The surface this nanobody covers is a mostly helical face of the C-terminal domain of FliG, a flagellar motor switch protein, here from a Clostridiales bacterium. It has a hydrophobic centre with charged and polar side chains around the rim.

Target sequence: MQLDNDTLRKLLELDDESFRSIIRKISIAAGADQAKTEAFASDVSGIKRSLSKMTPAQAEKILNTAGKEKSDEILRIIKGGR

Starting nanobody: DVQLVESGGGLVHPGGSLRLSCAASGRTDSPSLMGWFRQAPGKDREFVAAIFWSNGITYYADSVQGRFTISRDNDKNSVYLQMNSLKPEDTAVYYCAAALMGIGYDEPEYYDYWGRGTQVTVSS

Backbone model:
């Protein structure tokens, strides 16, 4: 399962509250505790900037850092848009 | 790609101060998180400090809280680590690192780019 440009574009079009909710879910799925989750979620503009410039290879490397089960959950969250 | 170059390391007596610098280049990448890690001989690399680039929020390891200050200069794409009240246990190679996503600010596996490191030695 891989991220495509259409999915990333849809994420970038979300309002900030909806985007932050998805970021919290991704952070939790990656195994981050509450402090790291809130730190990551606080950086909406930085995350959106990174996503807009990210290559597929960079995105895959980040997903692979989390491991297979977590990567599959993260991809489900992103494609679900909730 | 982002290239990171550290400077400012050296030898200092206990209680002294040093200021480390890390210049980021590679113009097309804007990391969301930059940080400092250190590795003492025979030990694993450990988190020191991190700063989120856009909002300026900082995080510190407990062992350096109150003694070290991370800061940034957006115009120069640079981060700094002001190290005060240095102790022999601060002796290590200090690495600058950058992450495209700030998922784990204290976890080295989530940092995408790394510098070569600069040696800091605190000794009488």
């Amino acid at each position: 399962m891989q991220l495509d440009n259409d999915t990333l574009r849809k994420l970038l079009e979300l309002d900030d509250e909806s985007f932050r909710s998805i970021i919290r879910k991704i952070s939790i799925a990656a195994g981050a505790d509450q402090a790291k989750t809130e730190a990551f979620a606080s950086d909406v503009s930085g995350i959106k900037r990174s996503l807009s410039k990210m290559t597929p290879a960079q995105a895959e490397k980040i997903l692979n850092t989390a491991g297979k089960e977590k990567s599959d959950e993260i991809l489900r969250i992103i494609k679900g848009g909730r | 790609d982002v290239q990171l170059v550290e400077s400012g390391g050296g030898l200092v007596h206990p209680g002294g101060s040093l200021r480390l610098s890390c210049a980021a280049s590679g113009r097309t990448d804007s990391p969301s998180l930059m940080g400092w890690f250190r590795q003492a001989p025979g030990k694993d690399r450990e988190f020191v400090a991190a700063i989120f680039w856009s909002n300026g929020i900082t995080y510190y390891a407990d062992s350096v809280q109150g003694r070290f200050t991370i800061s940034r200069d957006n115009d120069k794409n640079s981060v700094y680590l002001q190290m005060n009240s240095l102790k022999p246990e601060d002796t290590a190679v200090y690495y600058c690192a950058a992450a495209l996503m700030g998922i784990g600010y204290d976890e080295p596996e989530y940092y995408d780019y790394w510098g070569r490191g600069t040696q800091v030695t605190v000794s009488s």

Numbering is sequential along each chain, rather than following an antibody scheme. All structures and effects on binding described here are computed, not measured.

At the outset, CDR3 lays Met101 among the target's Phe40, Ile47, Leu51, Met54 and Ile62, and reaches out to its Lys36 and Thr65. CDR1 and CDR2 cover the target from Ala39 to Arg49. Each mutant is compared with the parent sequence, meaning the best design up to that point.

For the Tyr59→Leu mutant, the predicted result is a loss of binding relative to the parent sequence. Both side chains touch the target's Ala39 from CDR2, but the binder's Met101 now loses target Leu51. The broad ring may seat the nanobody better than leucine can, and Tyr59 stays.

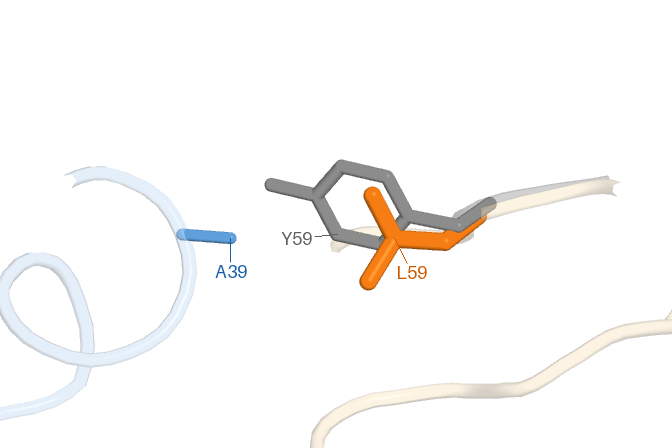
Tyr59→Leu beside target Ala39, with the old side chain gray, the new one orange and target residues blue. In every panel, a dashed line is a polar contact in that particular model; the text counts only contacts that most of the models share.

Following Tyr110→Trp, predicted binding is enhanced. The tyrosine in CDR3 meets only the target's Thr65, whereas tryptophan also reaches Ala30, Ile62 and Ala66. The larger indole presumably buries more of this largely nonpolar patch, where small alanines leave room for it. Trp110 joins the parent sequence.

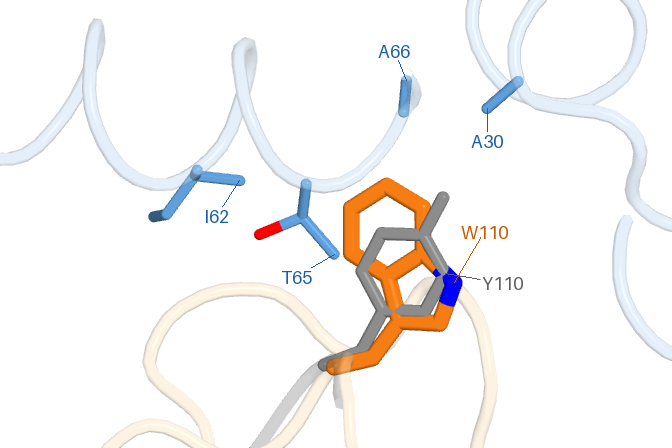
Tyr110→Trp with target Ala30, Ile62, Thr65 and Ala66.

The Gly102→Asn mutant is predicted to bind far worse. The glycine, next to Met101 in CDR3, only grazes the target's Phe40, yet with asparagine the complex cannot be placed reliably. There may be no room for a side chain, or the loop may need a backbone shape that glycine adopts most easily.

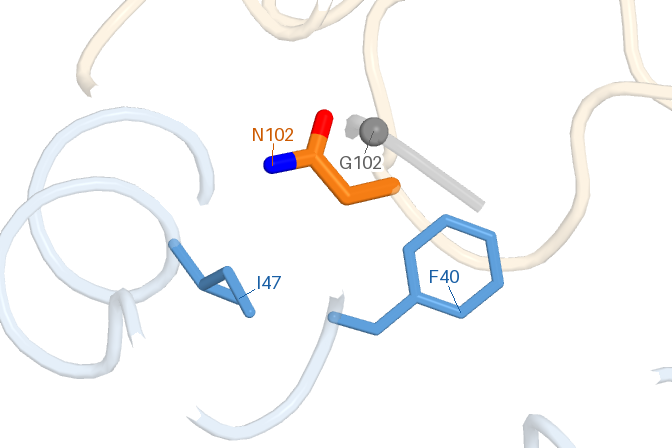
Gly102→Asn near target Phe40 and Ile47.

With Tyr105→Leu + Tyr113→Arg, the modelled complex is likely much looser than with the parent sequence. Leu105 keeps the target's Lys36 but gives up Ala39, and Arg113 finds no lasting partner where tyrosine brushed Gln58. The binder's Glu107 also loses its salt bridge to Lys36, and Met101 slips off target Ser50 and Leu51. This mutant alone cannot apportion the blame.

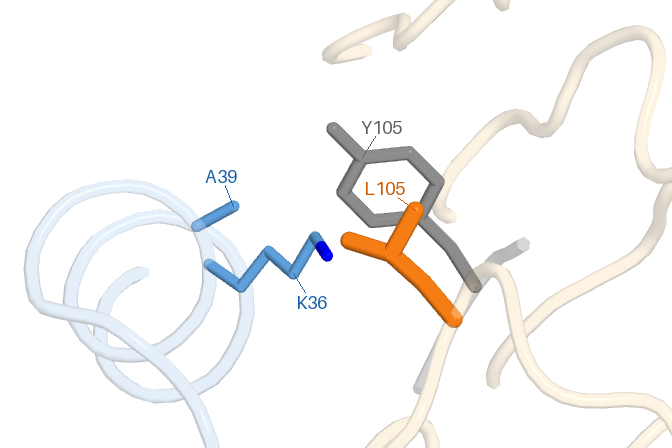
Tyr105→Leu with target Lys36 and Ala39.

For Ile103→Met, the prediction is parity with the parent sequence. Methionine retains the contact with target Phe40 and extends to Ile26, and the binder's Ser32 picks up a hydrogen bond to Asp43. Meanwhile Trp110 loses target Ala30 and Met101 loses Ser50. The gains and losses seem to cancel, so Ile103 stays.

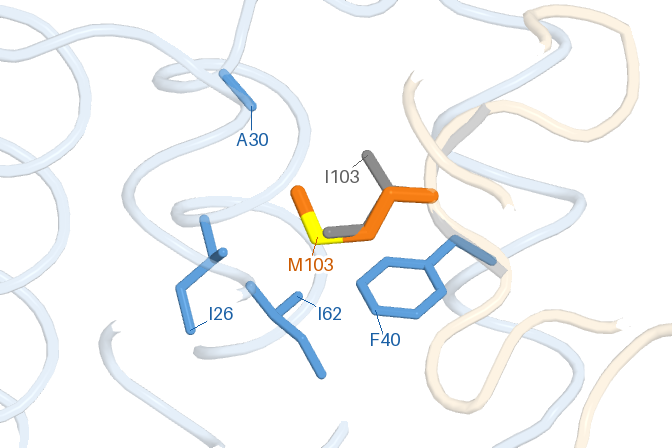
Ile103→Met among target Ile26, Ala30, Phe40 and Ile62.

Following Gly102→Pro, predicted binding is sharply reduced. No dependable binding mode emerges. Proline adds bulk where glycine skims the target's Phe40 and also restricts the backbone, and either could disturb the loop.

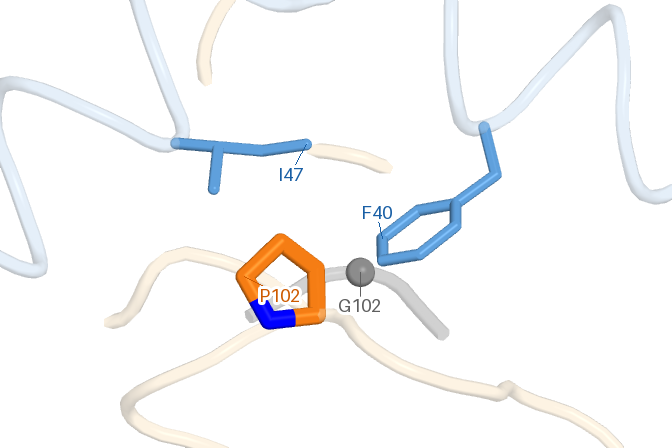
Gly102→Pro near target Phe40 and Ile47.

The Ser30→Thr + Gly102→Asn mutant is expected to bind far worse than the parent sequence. Ser30 in CDR1 lies lightly against the target's Arg49, Ser50 and Lys53, but the mutant's position is too uncertain for new contacts to be read. Asn102 has this effect by itself, so we learn little about threonine.

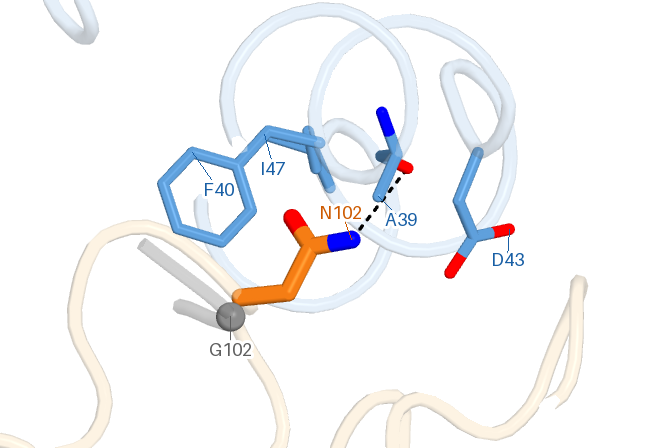
Gly102→Asn with target Ala39, Phe40, Asp43 and Ile47.

The complex bearing Gly102→Arg + Tyr113→Thr is predicted to be much looser. The parent's light contacts with target Phe40 and Gln58 give way to an unresolved interface. The other substitutions at 102 make arginine the natural suspect, though Thr113 is not tested separately.

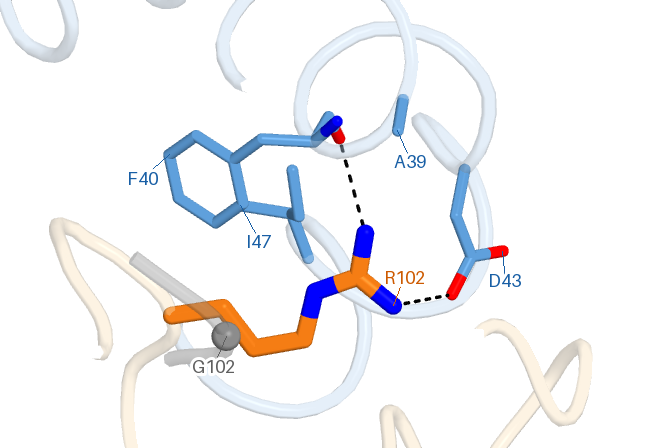
Gly102→Arg with target Ala39, Phe40, Asp43 and Ile47.

For Gly102→Leu, the computed result is a large loss of binding. Leucine would ordinarily suit a neighbour like the target's Phe40, yet again no credible complex forms in the prediction. With polar, cyclic and aliphatic replacements faring alike, space or backbone geometry seems to matter more than polarity, and Gly102 stays.

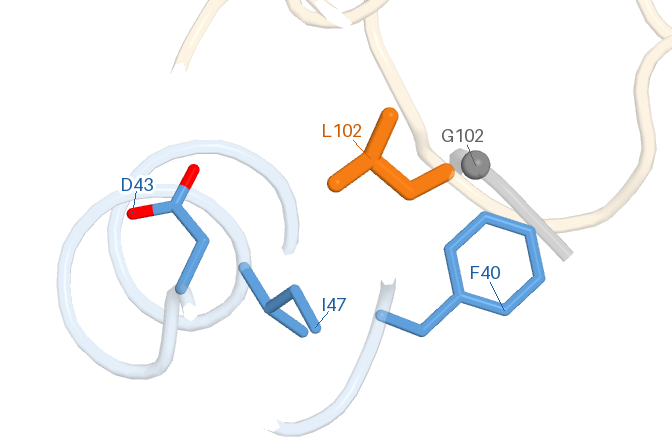
Gly102→Leu near target Phe40, Asp43 and Ile47.

Following Glu107→Ser + Glu109→Pro, predicted binding is enhanced. Ser107 gives up the salt bridge to the target's Lys36, and Pro109 only skims Thr65, against which the glutamate rested. However, the binder's Asp106 now lies against Lys36, and in CDR1 the Ser30 backbone and Ser32 gain hydrogen bonds to target Arg49 and Asp43, respectively. Proline may stiffen CDR3, or thinning its acidic cluster may help, but neither substitution can be credited individually. Both enter the parent sequence.

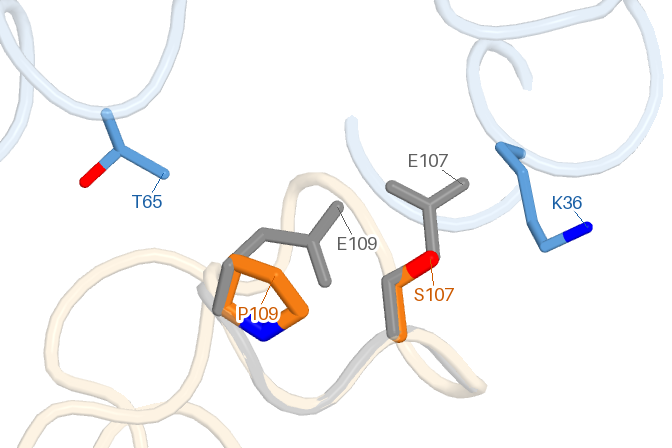
Glu107→Ser + Glu109→Pro with target Lys36 and Thr65.

The Asp112→Val mutant is predicted to bind less well than the parent sequence. The aspartate in CDR3 is in marginal contact with the target's Ile62, while valine leans on Lys61. The binder's Leu100 and Tyr113 also engage target Gln58, and Met101 regains Ser50. These added contacts do not explain the decline, and Asp112 is retained.

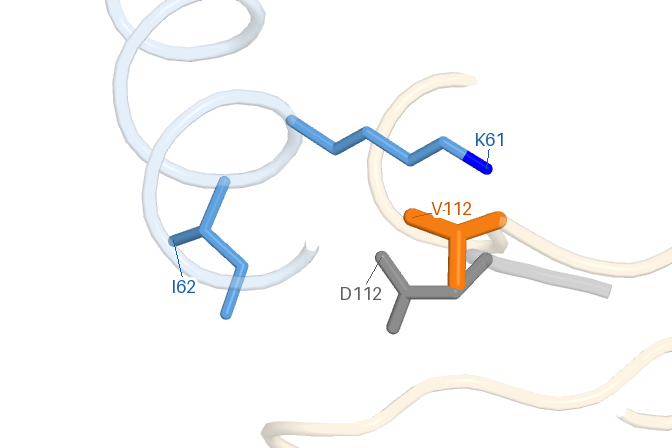
Asp112→Val beside target Lys61 and Ile62.

With Ser32→Phe + Ser54→Asn, the complex is expected to be far looser. In the parent sequence these serines hydrogen-bond to the target's Asp43 and Arg49, respectively, while the mutant has no trustworthy placement. A phenyl ring cannot replace the bond to Asp43 and may crowd the site, although Asn54 could contribute too.

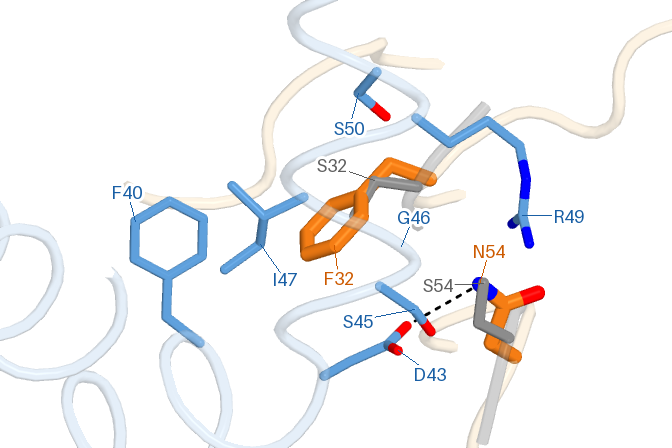
Ser32→Phe + Ser54→Asn with target Phe40, Asp43, Ser45, Gly46, Ile47, Arg49 and Ser50.

For Tyr105→Leu on its own, the predicted result is a large loss against the parent sequence. Leucine again holds the target's Lys36 but not Ala39. The binder's Ser30 and Ser32 lose their hydrogen bonds and Met101 loses target Leu51, while Ser54 finds Asp43 and the Gly46 backbone. Such scattered changes suggest that the tyrosine ring sets how the whole nanobody sits. This substitution could also account for the earlier result with Arg113.

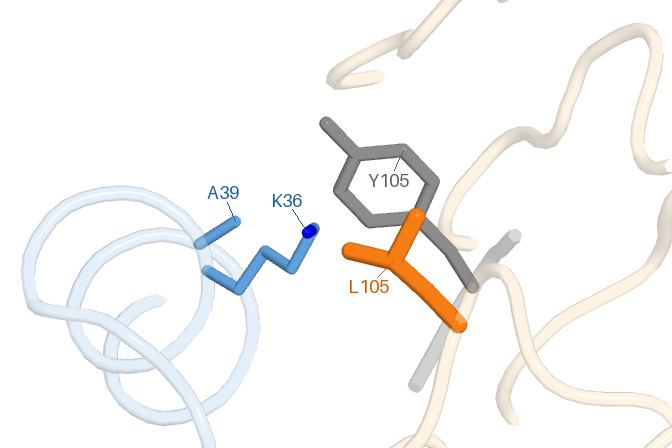
Tyr105→Leu against target Lys36 and Ala39.

Following Pro109→Glu + Trp110→Tyr, predicted binding is greatly reduced. Either residue at 109 only brushes the target's Thr65, but Tyr110 surrenders Ala30, Ile62 and Ala66, and the binder's Leu100 also loses Ile62. That agrees with the earlier benefit of tryptophan, though removing the proline may add to the cost.

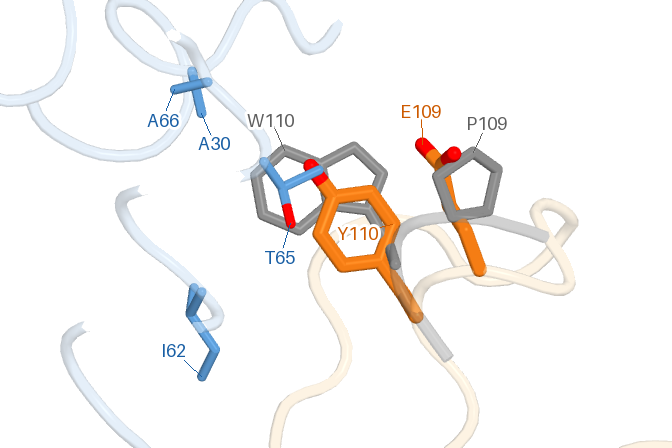
Pro109→Glu + Trp110→Tyr with target Ala30, Ile62, Thr65 and Ala66.

The Phe52→Arg + Trp110→Tyr mutant is predicted to bind far worse. It removes the CDR2 ring that covers the target's Ala39 and Asp43 as well as the indole, and its docking becomes uncertain. Since the starting design docks with Tyr110, arginine plausibly shares the blame despite the nearby aspartate.

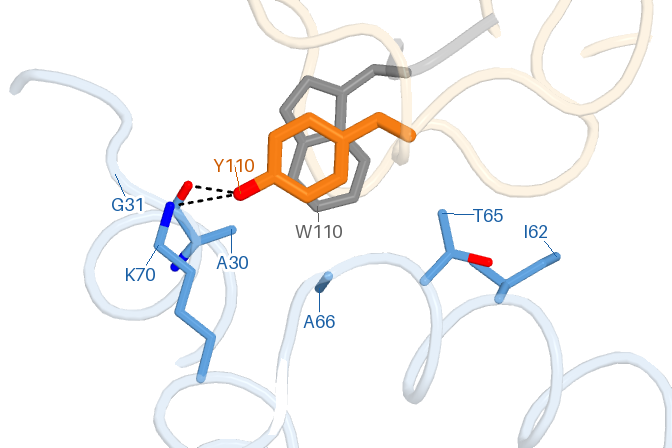
Trp110→Tyr with target Ala30, Gly31, Ile62, Thr65, Ala66 and Lys70.

The modelled complex bearing Ser54→Glu is likely tighter than with the parent sequence. Serine in CDR2 offers the target's Arg49 a hydrogen bond, whereas glutamate forms a salt bridge with it and lies along both Arg49 and Gly46. Complementary charge and longer reach would explain the gain, and Glu54 is carried forward.

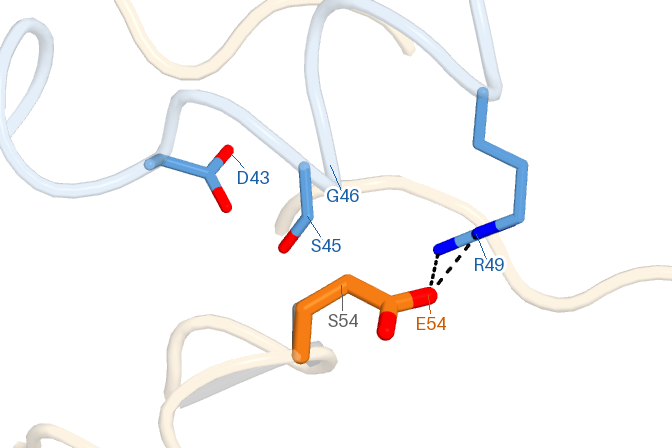
Ser54→Glu with target Asp43, Ser45, Gly46 and Arg49.

For Phe52→Tyr, predicted binding is on a par with the parent sequence. Either ring rests against the target's Ala39 and Asp43, and the hydroxyl adds no evident interaction, so Phe52 stays.

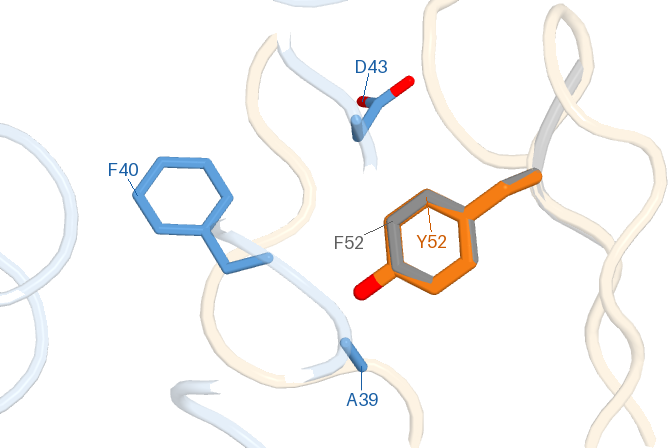
Phe52→Tyr with target Ala39, Phe40 and Asp43.

The best design overall therefore carries Ser54→Glu + Glu107→Ser + Glu109→Pro + Tyr110→Trp. It is predicted to bind far better than the starting nanobody, and its interface is modelled with confidence.

Final nanobody: DVQLVESGGGLVHPGGSLRLSCAASGRTDSPSLMGWFRQAPGKDREFVAAIFWENGITYYADSVQGRFTISRDNDKNSVYLQMNSLKPEDTAVYYCAAALMGIGYDSPPWYDYWGRGTQVTVSS

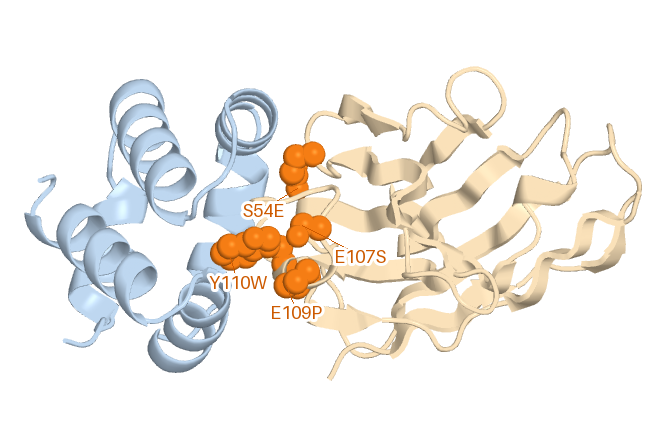
The final complex, with the target pale blue, the binder pale orange and side chains that differ from the start as orange spheres.

What the predictions favor against this target is a hydrophobic CDR3 braced by aromatic rings. The binder's Leu100 and Met101 cover the nonpolar centre, isoleucine or methionine at 103 meets target Phe40, and tryptophan at 110 spans Ala30, Ile62, Thr65 and Ala66. Around the target's Ala39, they favor tyrosine at binder positions 59 and 105, and phenylalanine or tyrosine at 52.

At the rim, the modelled interface pairs the binder's Glu54 with target Arg49 and Asp106 with Lys36, while Ser32 and Asn55 hydrogen-bond to Asp43 and Ser42, respectively. Ser107 and Pro109 together are preferred to the two glutamates, even at the price of a salt bridge. The predictions argue against replacing Gly102, against leucine at 59 or 105, and against valine at 112. Phenylalanine at 32 and arginine at 52 are also suspect, though each is seen only alongside another substitution.